Engineer: A tryptophan on a helix marks this site on the polymerase beta nucleotidyltransferase domain-containing protein from Oscillospiraceae.

The target sequence is: MDKNEVLSLAKKYAADVRESLNVQSVILYGSQAKGNPTENSDIDIAVIVDDVSGDYLDSVALLWKLSRKVNADIEPILLTAADSDSGFLHTVRETGIAV

The starting antibody Fv, our first template, is: VH: EVQLVESGGGLVQPGGSLRLSCAASGFTLSNFAMNWVRQAPGKGLEWVGEIKDEGDGGTTHYAESVKGRFTISRDDSKNSLYLQMNSLKTEDTAVYYCARLVDSSKYRRHFENLDDPWGQGTTVTVSS VL: DIVMTQTPLSLSVTPGQPASISCKSSQSLLDKDGINELNWVLQKPGQSPQRLIYEASNRLSGVPDRFSGSGSGTDFTLKISRVEAEDVGVYYCMQSLTRLTFGQGTKLEIK

Folding the sequences together gives this model.
């Protein structure tokens, strides 16, 4: 799958997510964003929200449910502004492609 | 807060049927794979079966000891999981638990904050 | 079907002493990402089971750091560095690679 196809899928996914959650940003990251994917590379997508209402894992499960409707290679993660995985969030923002 | 409450246990004769219920609160049950696990008196835990989350097609899988006799289903409108038990045997006597045992690979970056709820259990006694 | 074998089946420990429980699987528990799908579950007396360890070595939230898991492939160990009275119960290893399978359980008692 070439980079343009990956970007098209990521944008479609981001649109679906925005219909279901109040997101701050949606970012394609990892090897697809860096341009060095292998044949088995996942499509790594970070969904960044300010806060989560209700059960945190319900929101994560929703992201997976939406990914299956778009493409099975999409691997979502849910991040908040207060995410304690501090180095990772900064890396995603610095190296990813906003979609 | 997430909770699971089982009900529907009781005394039943061999060959009989019983339907167990598991009511979920604090989360959307259909978003997760759900499991039934049982424990015979004085024995260890035994997996009974699962129903996959709706996003993975909602398929069911069963332990060989119950395959063909037990059926797992859910009702999204009631946020409830069910175990239909038919052709019951004395060996099915146990406390039955429902549990949300999420796949760590899907939730790996969130798993340390996981509340892995189990119900309190409901007792099934199969005796003549 | 993946068979899980625990040793010992019963363990009696003086408070403050270490405990170690072994779990062996009939086949490798490494998933496609190289992660061991091995869990440790504790059932305290009169309580529902609770998961303590996932992916062989990771503690769930609220699990004391005196609990540690180790191992890979087919051989796994749960260690309790200093056993306390609240640790009494039955410990199960549980594989989650394909469906779920429990070991026989190890009953931990205080001397």
């Amino acid at each position: 799958m070439d980079k343009n196809e990956v970007l098209s899928l990521a944008k479609k996914y981001a649109a679906d997510v925005r219909e279901s959650l109040n997101v701050q940003s949606v970012i394609l990251y990892g090897s697809q964003a860096k341009g060095n994917p292998t044949e088995n590379s996942d499509i790594d997508i970070a969904v960044i929200v300010d806060d989560v209402s209700g059960d945190y894992l319900d929101s994560v499960a929703l992201l997976w449910k939406l990914s299956r409707k778009v493409n099975a290679d999409i691997e979502p993660i849910l991040l908040t502004a207060a995410d304690s995985d501090s180095g990772f969030l900064h890396t995603v923002r610095e190296t990813g492609i906003a979609v | 807060e997430v909770q699971l409450v089982e009900s529907g246990g009781g005394l039943v004769q061999p060959g009989g049927s019983l339907r167990l219920s598991c009511a979920a609160s604090g989360f959307t049950l259909s978003n997760f794979a759900m499991n039934w696990v049982r424990q015979a008196p004085g024995k260890g835990l035994e997996w009974v079966g699962e129903i996959k989350d709706e996003g993975d097609g909602g398929t069911t899988h069963y332990a060989e000891s119950v395959k063909g006799r037990f059926t797992i289903s859910r009702d999204d409108s009631k946020n409830s999981l069910y175990l239909q038990m038919n052709s019951l045997k004395t060996e099915d006597t146990a406390v039955y638990y429902c549990a949300r045992l999420v796949d760590s690979s899907k939730y790996r970056r969130h798993f340390e904050n996981l509340d892995d709820p189990w119900g309190q259990g409901t007792t099934v006694t199969v005796s003549s | 079907d993946i068979v899980m074998t625990q040793t010992p089946l019963s363990l009696s420990v003086t408070p403050g002493q270490p405990a170690s429980i072994s779990c062996k699987s009939s086949q490798s528990l490494l998933d496609k990402d190289g992660i061991n799908e091995l869990n440790w579950v504790l059932q305290k007396p009169g309580q529902s089971p609770q998961r303590l360890i996932y992916e062989a070595s990771n503690r769930l939230s609220g699990v004391p750091d005196r609990f540690s898991g180790s191992g890979s492939g087919t051989d796994f160990t749960l260690k309790i560095s200093r056993v306390e009275a609240e640790d009494v119960g039955v410990y199960y290893c549980m594989q989650s690679l394909t469906r779920l399978t429990f070991g026989q359980g190890t009953k931990l008692e205080i001397k």

Analyst: Every structure and outcome here comes from a computed assessment of the interface, not a measurement. Numbering runs sequentially along each chain.

That tryptophan is target Trp64, and heavy-chain Lys106 in CDR-H3 rests against it. The same loop covers target Tyr56, Leu57 and Val60 and reaches a strand at Ile77. CDR-H1 lies by target Asp58 and Ala61, while CDR-H2 meets target Arg68.

Engineer: I only have budget for designs that improve binding. Does heavy-chain Asn31Arg + Leu114Val qualify?

Analyst: It doesn't; predicted binding is flat. Heavy-chain Arg31 keeps the asparagine's contact with target Ala61, reaches Leu62 and forms a salt bridge with Asp58. The valine, like the leucine, touches target Leu57. Packing grows nearby, but heavy-chain Lys106 loses its backbone hydrogen bond to target Trp64, so gains and losses may cancel.

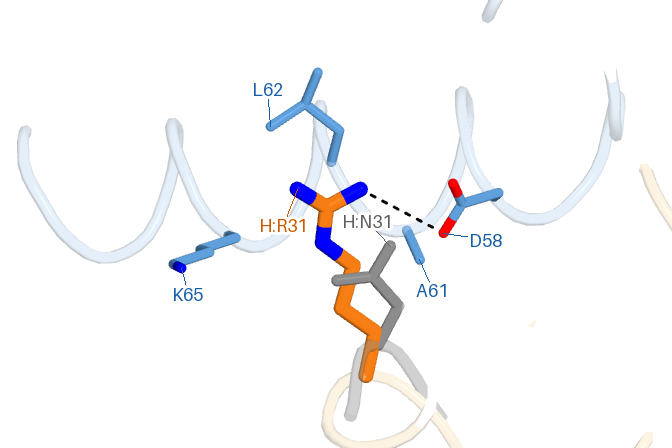
Heavy-chain Asn31Arg, with the old side chain gray, the new one orange, and target Asp58, Ala61, Leu62 and Lys65 blue. Dashes in these pictures mark polar contacts in a single prediction; the discussion ignores those that don't recur across predictions.

Engineer: Does the antibody bind better with heavy-chain Phe27Trp + Phe32Pro?

Analyst: No, it is predicted to bind worse. In the template, heavy-chain Phe27 only grazes target Asp55 and Asp58, while heavy-chain Phe32 covers target Leu57, Asp58 and Ala61. Proline removes that aromatic ring and may distort CDR-H1, but the design has no reliable pose, and neither swap is isolated.

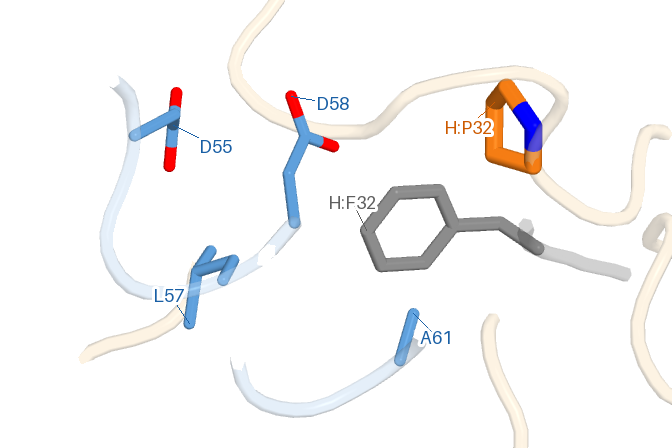
Heavy-chain Phe32Pro beside target Leu57, Asp58 and Ala61.

Engineer: If heavy-chain Arg109Pro + light-chain Leu100Ile were made, would binding suffer?

Analyst: Yes, modelled binding would suffer. Heavy-chain Arg109 lies against target Ile77 and Phe88, whereas light-chain Leu100 has no consistent contact. Proline constraining CDR-H3 seems the likelier cause, though the new contacts are uncertain.

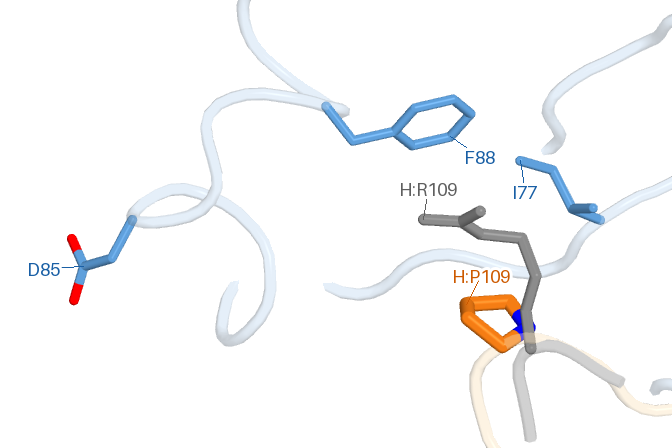
Heavy-chain Arg109Pro near target Ile77, Asp85 and Phe88.

Engineer: Does heavy-chain Arg109Phe earn a place in the budget?

Analyst: It doesn't; computed binding is level. The ring keeps the arginine's contact with target Ile77 but loses Phe88, and heavy-chain His110 gains a hydrogen bond to the backbone of target Leu78. The positive charge appears dispensable here.

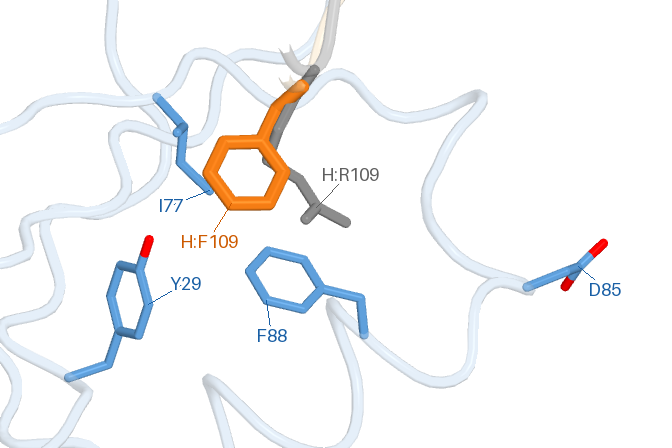
Heavy-chain Arg109Phe with target Tyr29, Ile77, Asp85 and Phe88.

Engineer: Is binding better with heavy-chain Gly26Arg?

Analyst: No, the prediction is about the same. Glycine and arginine alike only brush target Asp55 from the edge of CDR-H1, so the added charge yields no salt bridge. Elsewhere, heavy-chain Arg109 slips off target Phe88.

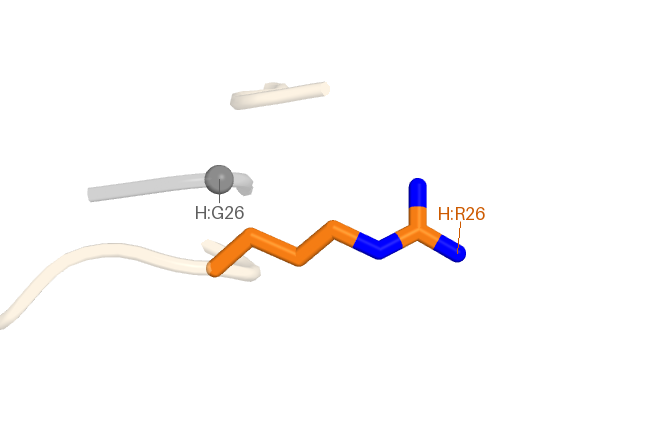
Heavy-chain Gly26Arg, with no target residue near enough to draw.

Engineer: Would heavy-chain Phe27Gly + Thr28Lys hurt binding?

Analyst: Yes, it is expected to. The template's heavy-chain Thr28 makes a backbone hydrogen bond to target Asp58. The neighboring phenylalanine hardly meets the target, but replacing it with flexible glycine could loosen the loop presenting that bond. There is no dependable pose to check this against.

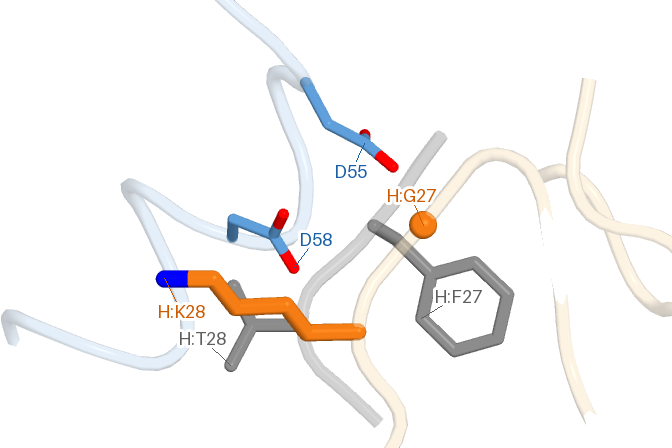
Heavy-chain Phe27Gly + Thr28Lys near target Asp55 and Asp58.

Engineer: Does heavy-chain Thr28Lys + Leu114Met qualify as an improvement?

Analyst: It doesn't; predicted binding goes down. This alters both the residue bonded to target Asp58 and the leucine against target Leu57. Flexible methionine might fit less snugly than branched leucine, but the new arrangement is unresolved, and either swap could be responsible.

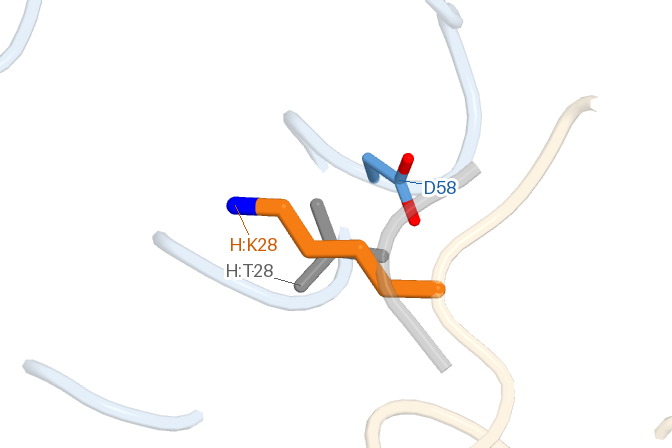
Heavy-chain Thr28Lys beside target Asp58.

Engineer: Does it bind better with heavy-chain Thr28Lys + Arg109Trp?

Analyst: No, about the same in the model. Lysine preserves the backbone bond to target Asp58, and tryptophan holds target Ile77 without Phe88. Heavy-chain His110 trades its hydrogen bond to target Tyr56 and its packing against Leu78 for a bond to that leucine's backbone. Since lysine is tolerated here, its earlier partners, heavy-chain Phe27Gly and Leu114Met, look more suspect.

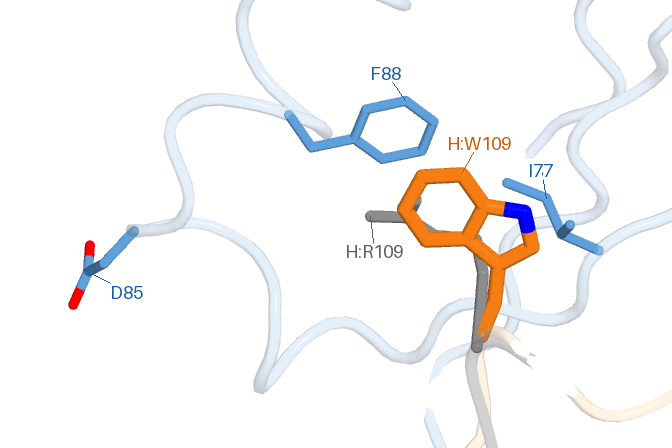
Heavy-chain Arg109Trp near target Ile77, Asp85 and Phe88.

Engineer: Would binding suffer with heavy-chain Thr28Ser alone?

Analyst: Yes, computed binding would drop, and no clear pose emerges. The contacts don't explain it, since serine could make the same backbone bond to target Asp58. Threonine's methyl group is no simple answer either, given that lysine can be tolerated.

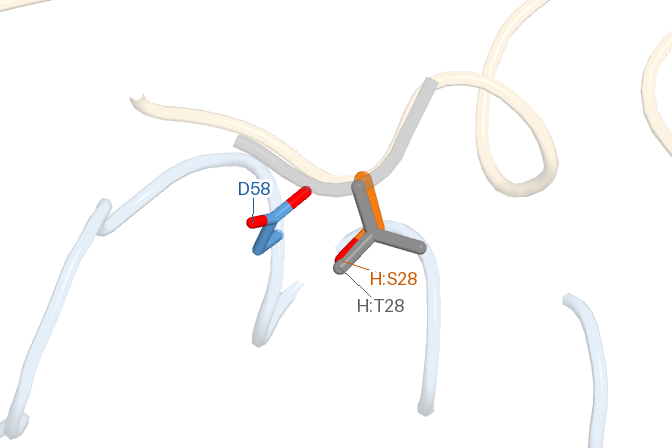
Heavy-chain Thr28Ser beside target Asp58.

Engineer: Is heavy-chain Phe27Asn + Arg109Lys worth the budget?

Analyst: It isn't; expected binding falls, leaving the new contacts uncertain. Lysine keeps the charge of the arginine by target Ile77 and Phe88, a position that also accepts aromatic rings. That casts suspicion on losing heavy-chain Phe27, which may support CDR-H1 despite merely skimming target Asp55 and Asp58.

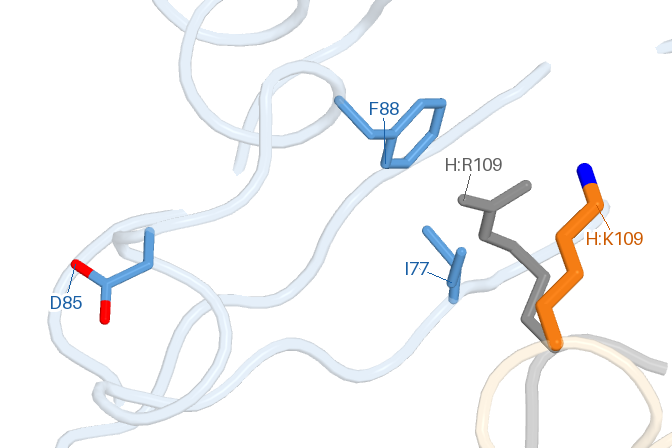
Heavy-chain Arg109Lys with target Ile77, Asp85 and Phe88.

Engineer: Does heavy-chain Lys106Phe make it bind better?

Analyst: No, worse by prediction. Lysine lays its long chain against target Trp64 and also makes a backbone hydrogen bond to it. Phenylalanine could in principle stack on tryptophan, yet no convincing pose results. Perhaps this spot needs a flexible side chain, a positive charge by the ring, or both.

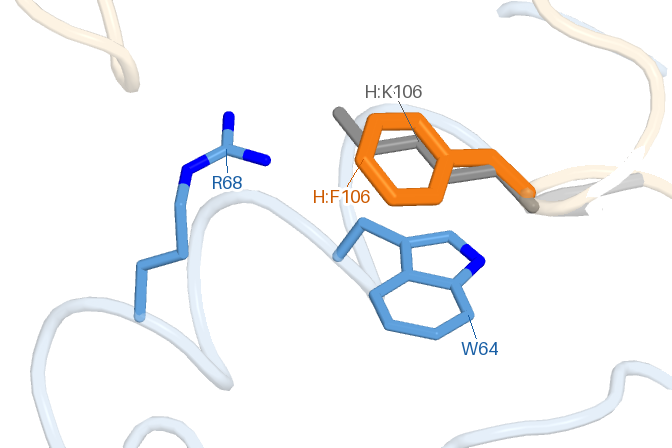
Heavy-chain Lys106Phe beside target Trp64 and Arg68.

Engineer: If heavy-chain Arg109Trp + His110Met were made, would binding suffer?

Analyst: Yes, modelled binding would weaken, with no settled pose. Heavy-chain His110 nestles among target Tyr56, Val60 and Leu78 and hydrogen-bonds to the tyrosine. Tryptophan by target Ile77 is tolerated in an earlier design, so the methionine is the likelier problem.

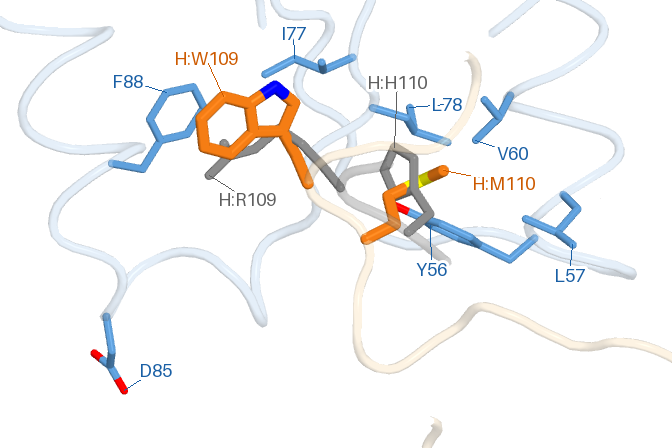
Heavy-chain Arg109Trp + His110Met among target Tyr56, Val60, Ile77, Leu78 and Phe88.

Engineer: Does heavy-chain His110Met qualify by itself?

Analyst: It doesn't; predicted binding goes down, so this swap suffices to do harm. Its placement is uncertain, but methionine lacks histidine's flat ring and hydrogen-bonding nitrogens, which probably suit the niche between target Tyr56 and Leu78.

Engineer: And is binding better with heavy-chain Phe32Tyr + Asp56Asn?

Analyst: No, the prediction is worse, without a trustworthy pose. Tyrosine adds a hydroxyl where phenylalanine fits against target Leu57, Asp58 and Ala61. Asparagine removes the charge behind heavy-chain Asp56's salt bridge to target Arg68. Either could account for the loss.

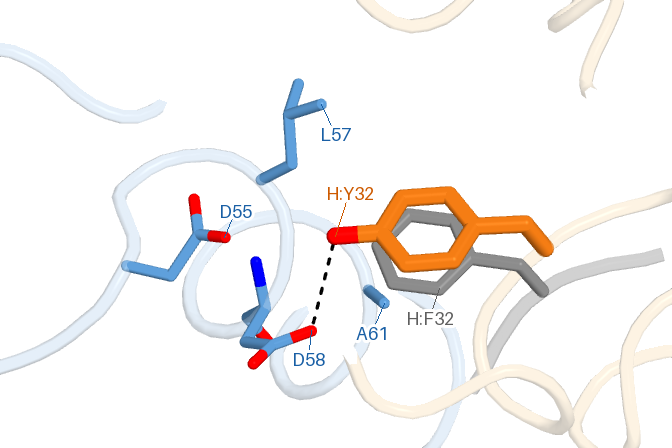
Heavy-chain Phe32Tyr near target Leu57, Asp58 and Ala61.

Engineer: Back to heavy-chain His110Met alone: does its hydrophobic chain bind any better than the template's histidine?

Analyst: No, it is computed to bind worse. Although histidine's neighbors include nonpolar target Val60 and Leu78, hydrophobic bulk alone is apparently not enough there. The starting design remains the template.

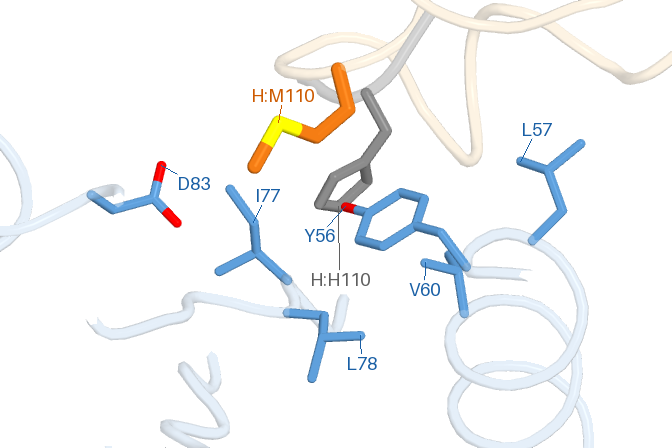
Heavy-chain His110Met among target Tyr56, Val60, Ile77 and Leu78.

Engineer: Would binding suffer with heavy-chain Lys106Arg + Asn113Tyr?

Analyst: No, predicted binding would actually improve greatly, and this becomes the template. Arginine retains lysine's packing and backbone bond with target Trp64, despite sitting near the like charge of target Arg68. Where asparagine has no stable contact, tyrosine lies against target Tyr56 and Leu57.

Heavy-chain Val2 and Phe27 also settle against target Asp55 and Asp58, respectively, and heavy-chain Asn31 hydrogen-bonds to target Lys65. Covering more hydrophobic surface is a plausible explanation, but the two swaps share the credit.

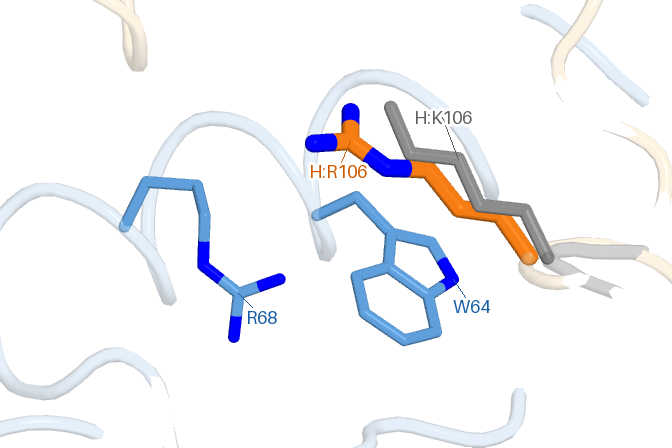
Heavy-chain Lys106Arg beside target Trp64 and Arg68.

Engineer: On that template, does heavy-chain Gly55Leu + Tyr107Phe qualify?

Analyst: It qualifies; modelled binding goes up, and both swaps carry forward. Glycine in CDR-H2 scarcely reaches the helix, whereas leucine presses against target Trp64 and Lys65. Phenylalanine keeps tyrosine's contacts with target Leu57 and Val60 and adds Ala61.

Nearby contacts shift: heavy-chain His110 loses its bond to target Tyr56, heavy-chain Phe32 leaves target Ala61, and heavy-chain Glu112 nears the similarly charged target Asp83. A better nonpolar fit from either swap or both may outweigh these costs.

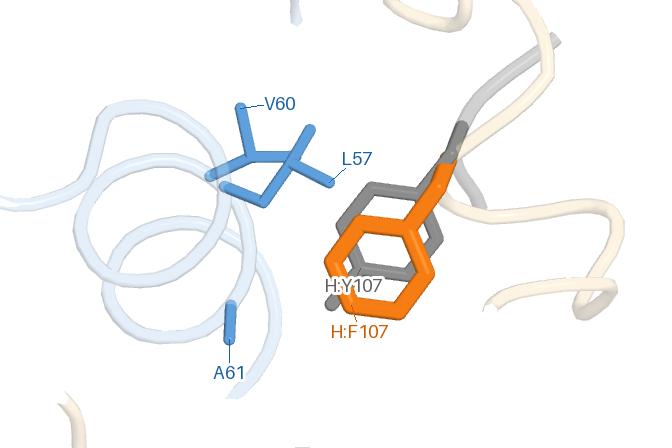
Heavy-chain Tyr107Phe with target Leu57, Val60 and Ala61.

Engineer: Does it bind better with heavy-chain Asn31Gly?

Analyst: Yes, better in the prediction, making this the new template. Asparagine hydrogen-bonds to target Asp58 and Lys65 and rests on Ala61, while glycine only grazes Ala61. Some other packing goes too, but heavy-chain Phe27 and Phe32 regain target Asp58 and Ala61, respectively. Glycine may let those rings seat better, and exposed hydrogen bonds often contribute little because water competes for them.

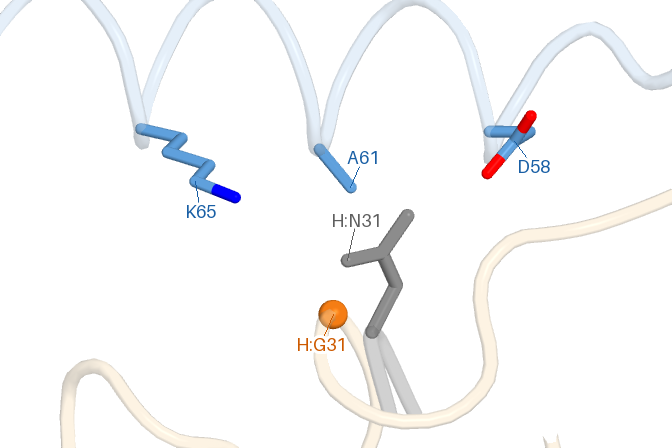
Heavy-chain Asn31Gly near target Asp58, Ala61 and Lys65.

Engineer: If heavy-chain Phe27Tyr + Arg106Glu were made, would binding suffer?

Analyst: Yes, predicted binding would suffer badly, so the template stays. Tyrosine adds a hydroxyl to the ring against target Asp58. Glutamate might attract target Arg68, but it replaces the long positive side chain on target Trp64 with a shorter negative one. That could be the main cost, although the pose is unreliable and the swaps come together.

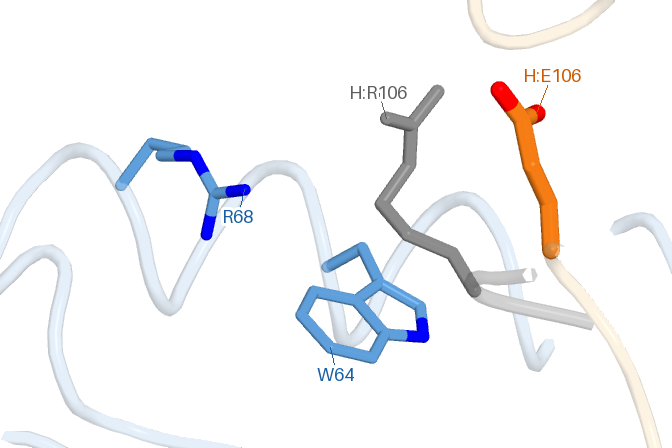
Heavy-chain Arg106Glu, overlaid on the template's pose, beside target Trp64 and Arg68.

Engineer: Which design ranks highest overall?

Analyst: The one with heavy-chain Asn31Gly + Gly55Leu + Lys106Arg + Tyr107Phe + Asn113Tyr. It is predicted to bind far better than the start, with a confidently modelled interface.

Its sequence is: VH: EVQLVESGGGLVQPGGSLRLSCAASGFTLSGFAMNWVRQAPGKGLEWVGEIKDELDGGTTHYAESVKGRFTISRDDSKNSLYLQMNSLKTEDTAVYYCARLVDSSRFRRHFEYLDDPWGQGTTVTVSS VL: DIVMTQTPLSLSVTPGQPASISCKSSQSLLDKDGINELNWVLQKPGQSPQRLIYEASNRLSGVPDRFSGSGSGTDFTLKISRVEAEDVGVYYCMQSLTRLTFGQGTKLEIK

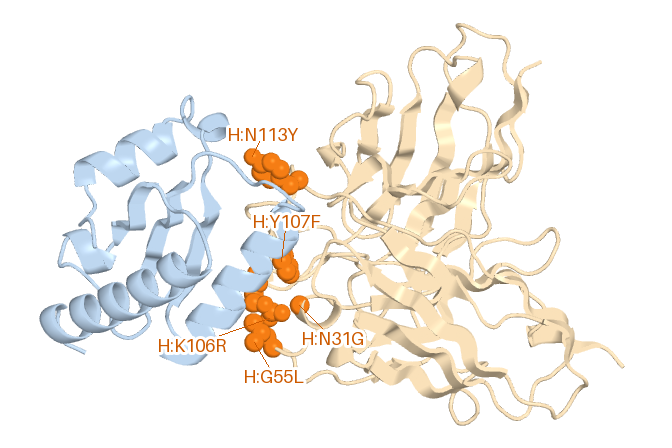
The whole final complex, with the target pale blue, the binder pale orange and side chains that differ from the start as orange spheres.

Engineer: So what does this target want from a binder?

Analyst: The predictions favor rings over the helical patch of target Tyr56, Leu57, Val60 and Ala61, supplied by heavy-chain Phe32, Phe107, His110 and Tyr113. At target Trp64, they favor a long positive side chain at heavy-chain position 106, with leucine at 55 alongside. By target Asp58, they favor heavy-chain Phe27 and Thr28, with glycine at 31. Several of these preferences rest on paired swaps.

Heavy-chain position 109, against target Ile77, is more permissive, accepting arginine or a large aromatic. The clearest swaps to avoid are heavy-chain Thr28Ser, Lys106Phe and His110Met, each unfavorable alone. Paired designs also argue against prolines in the contact loops, replacing heavy-chain Phe27, and putting a negative charge against target Trp64.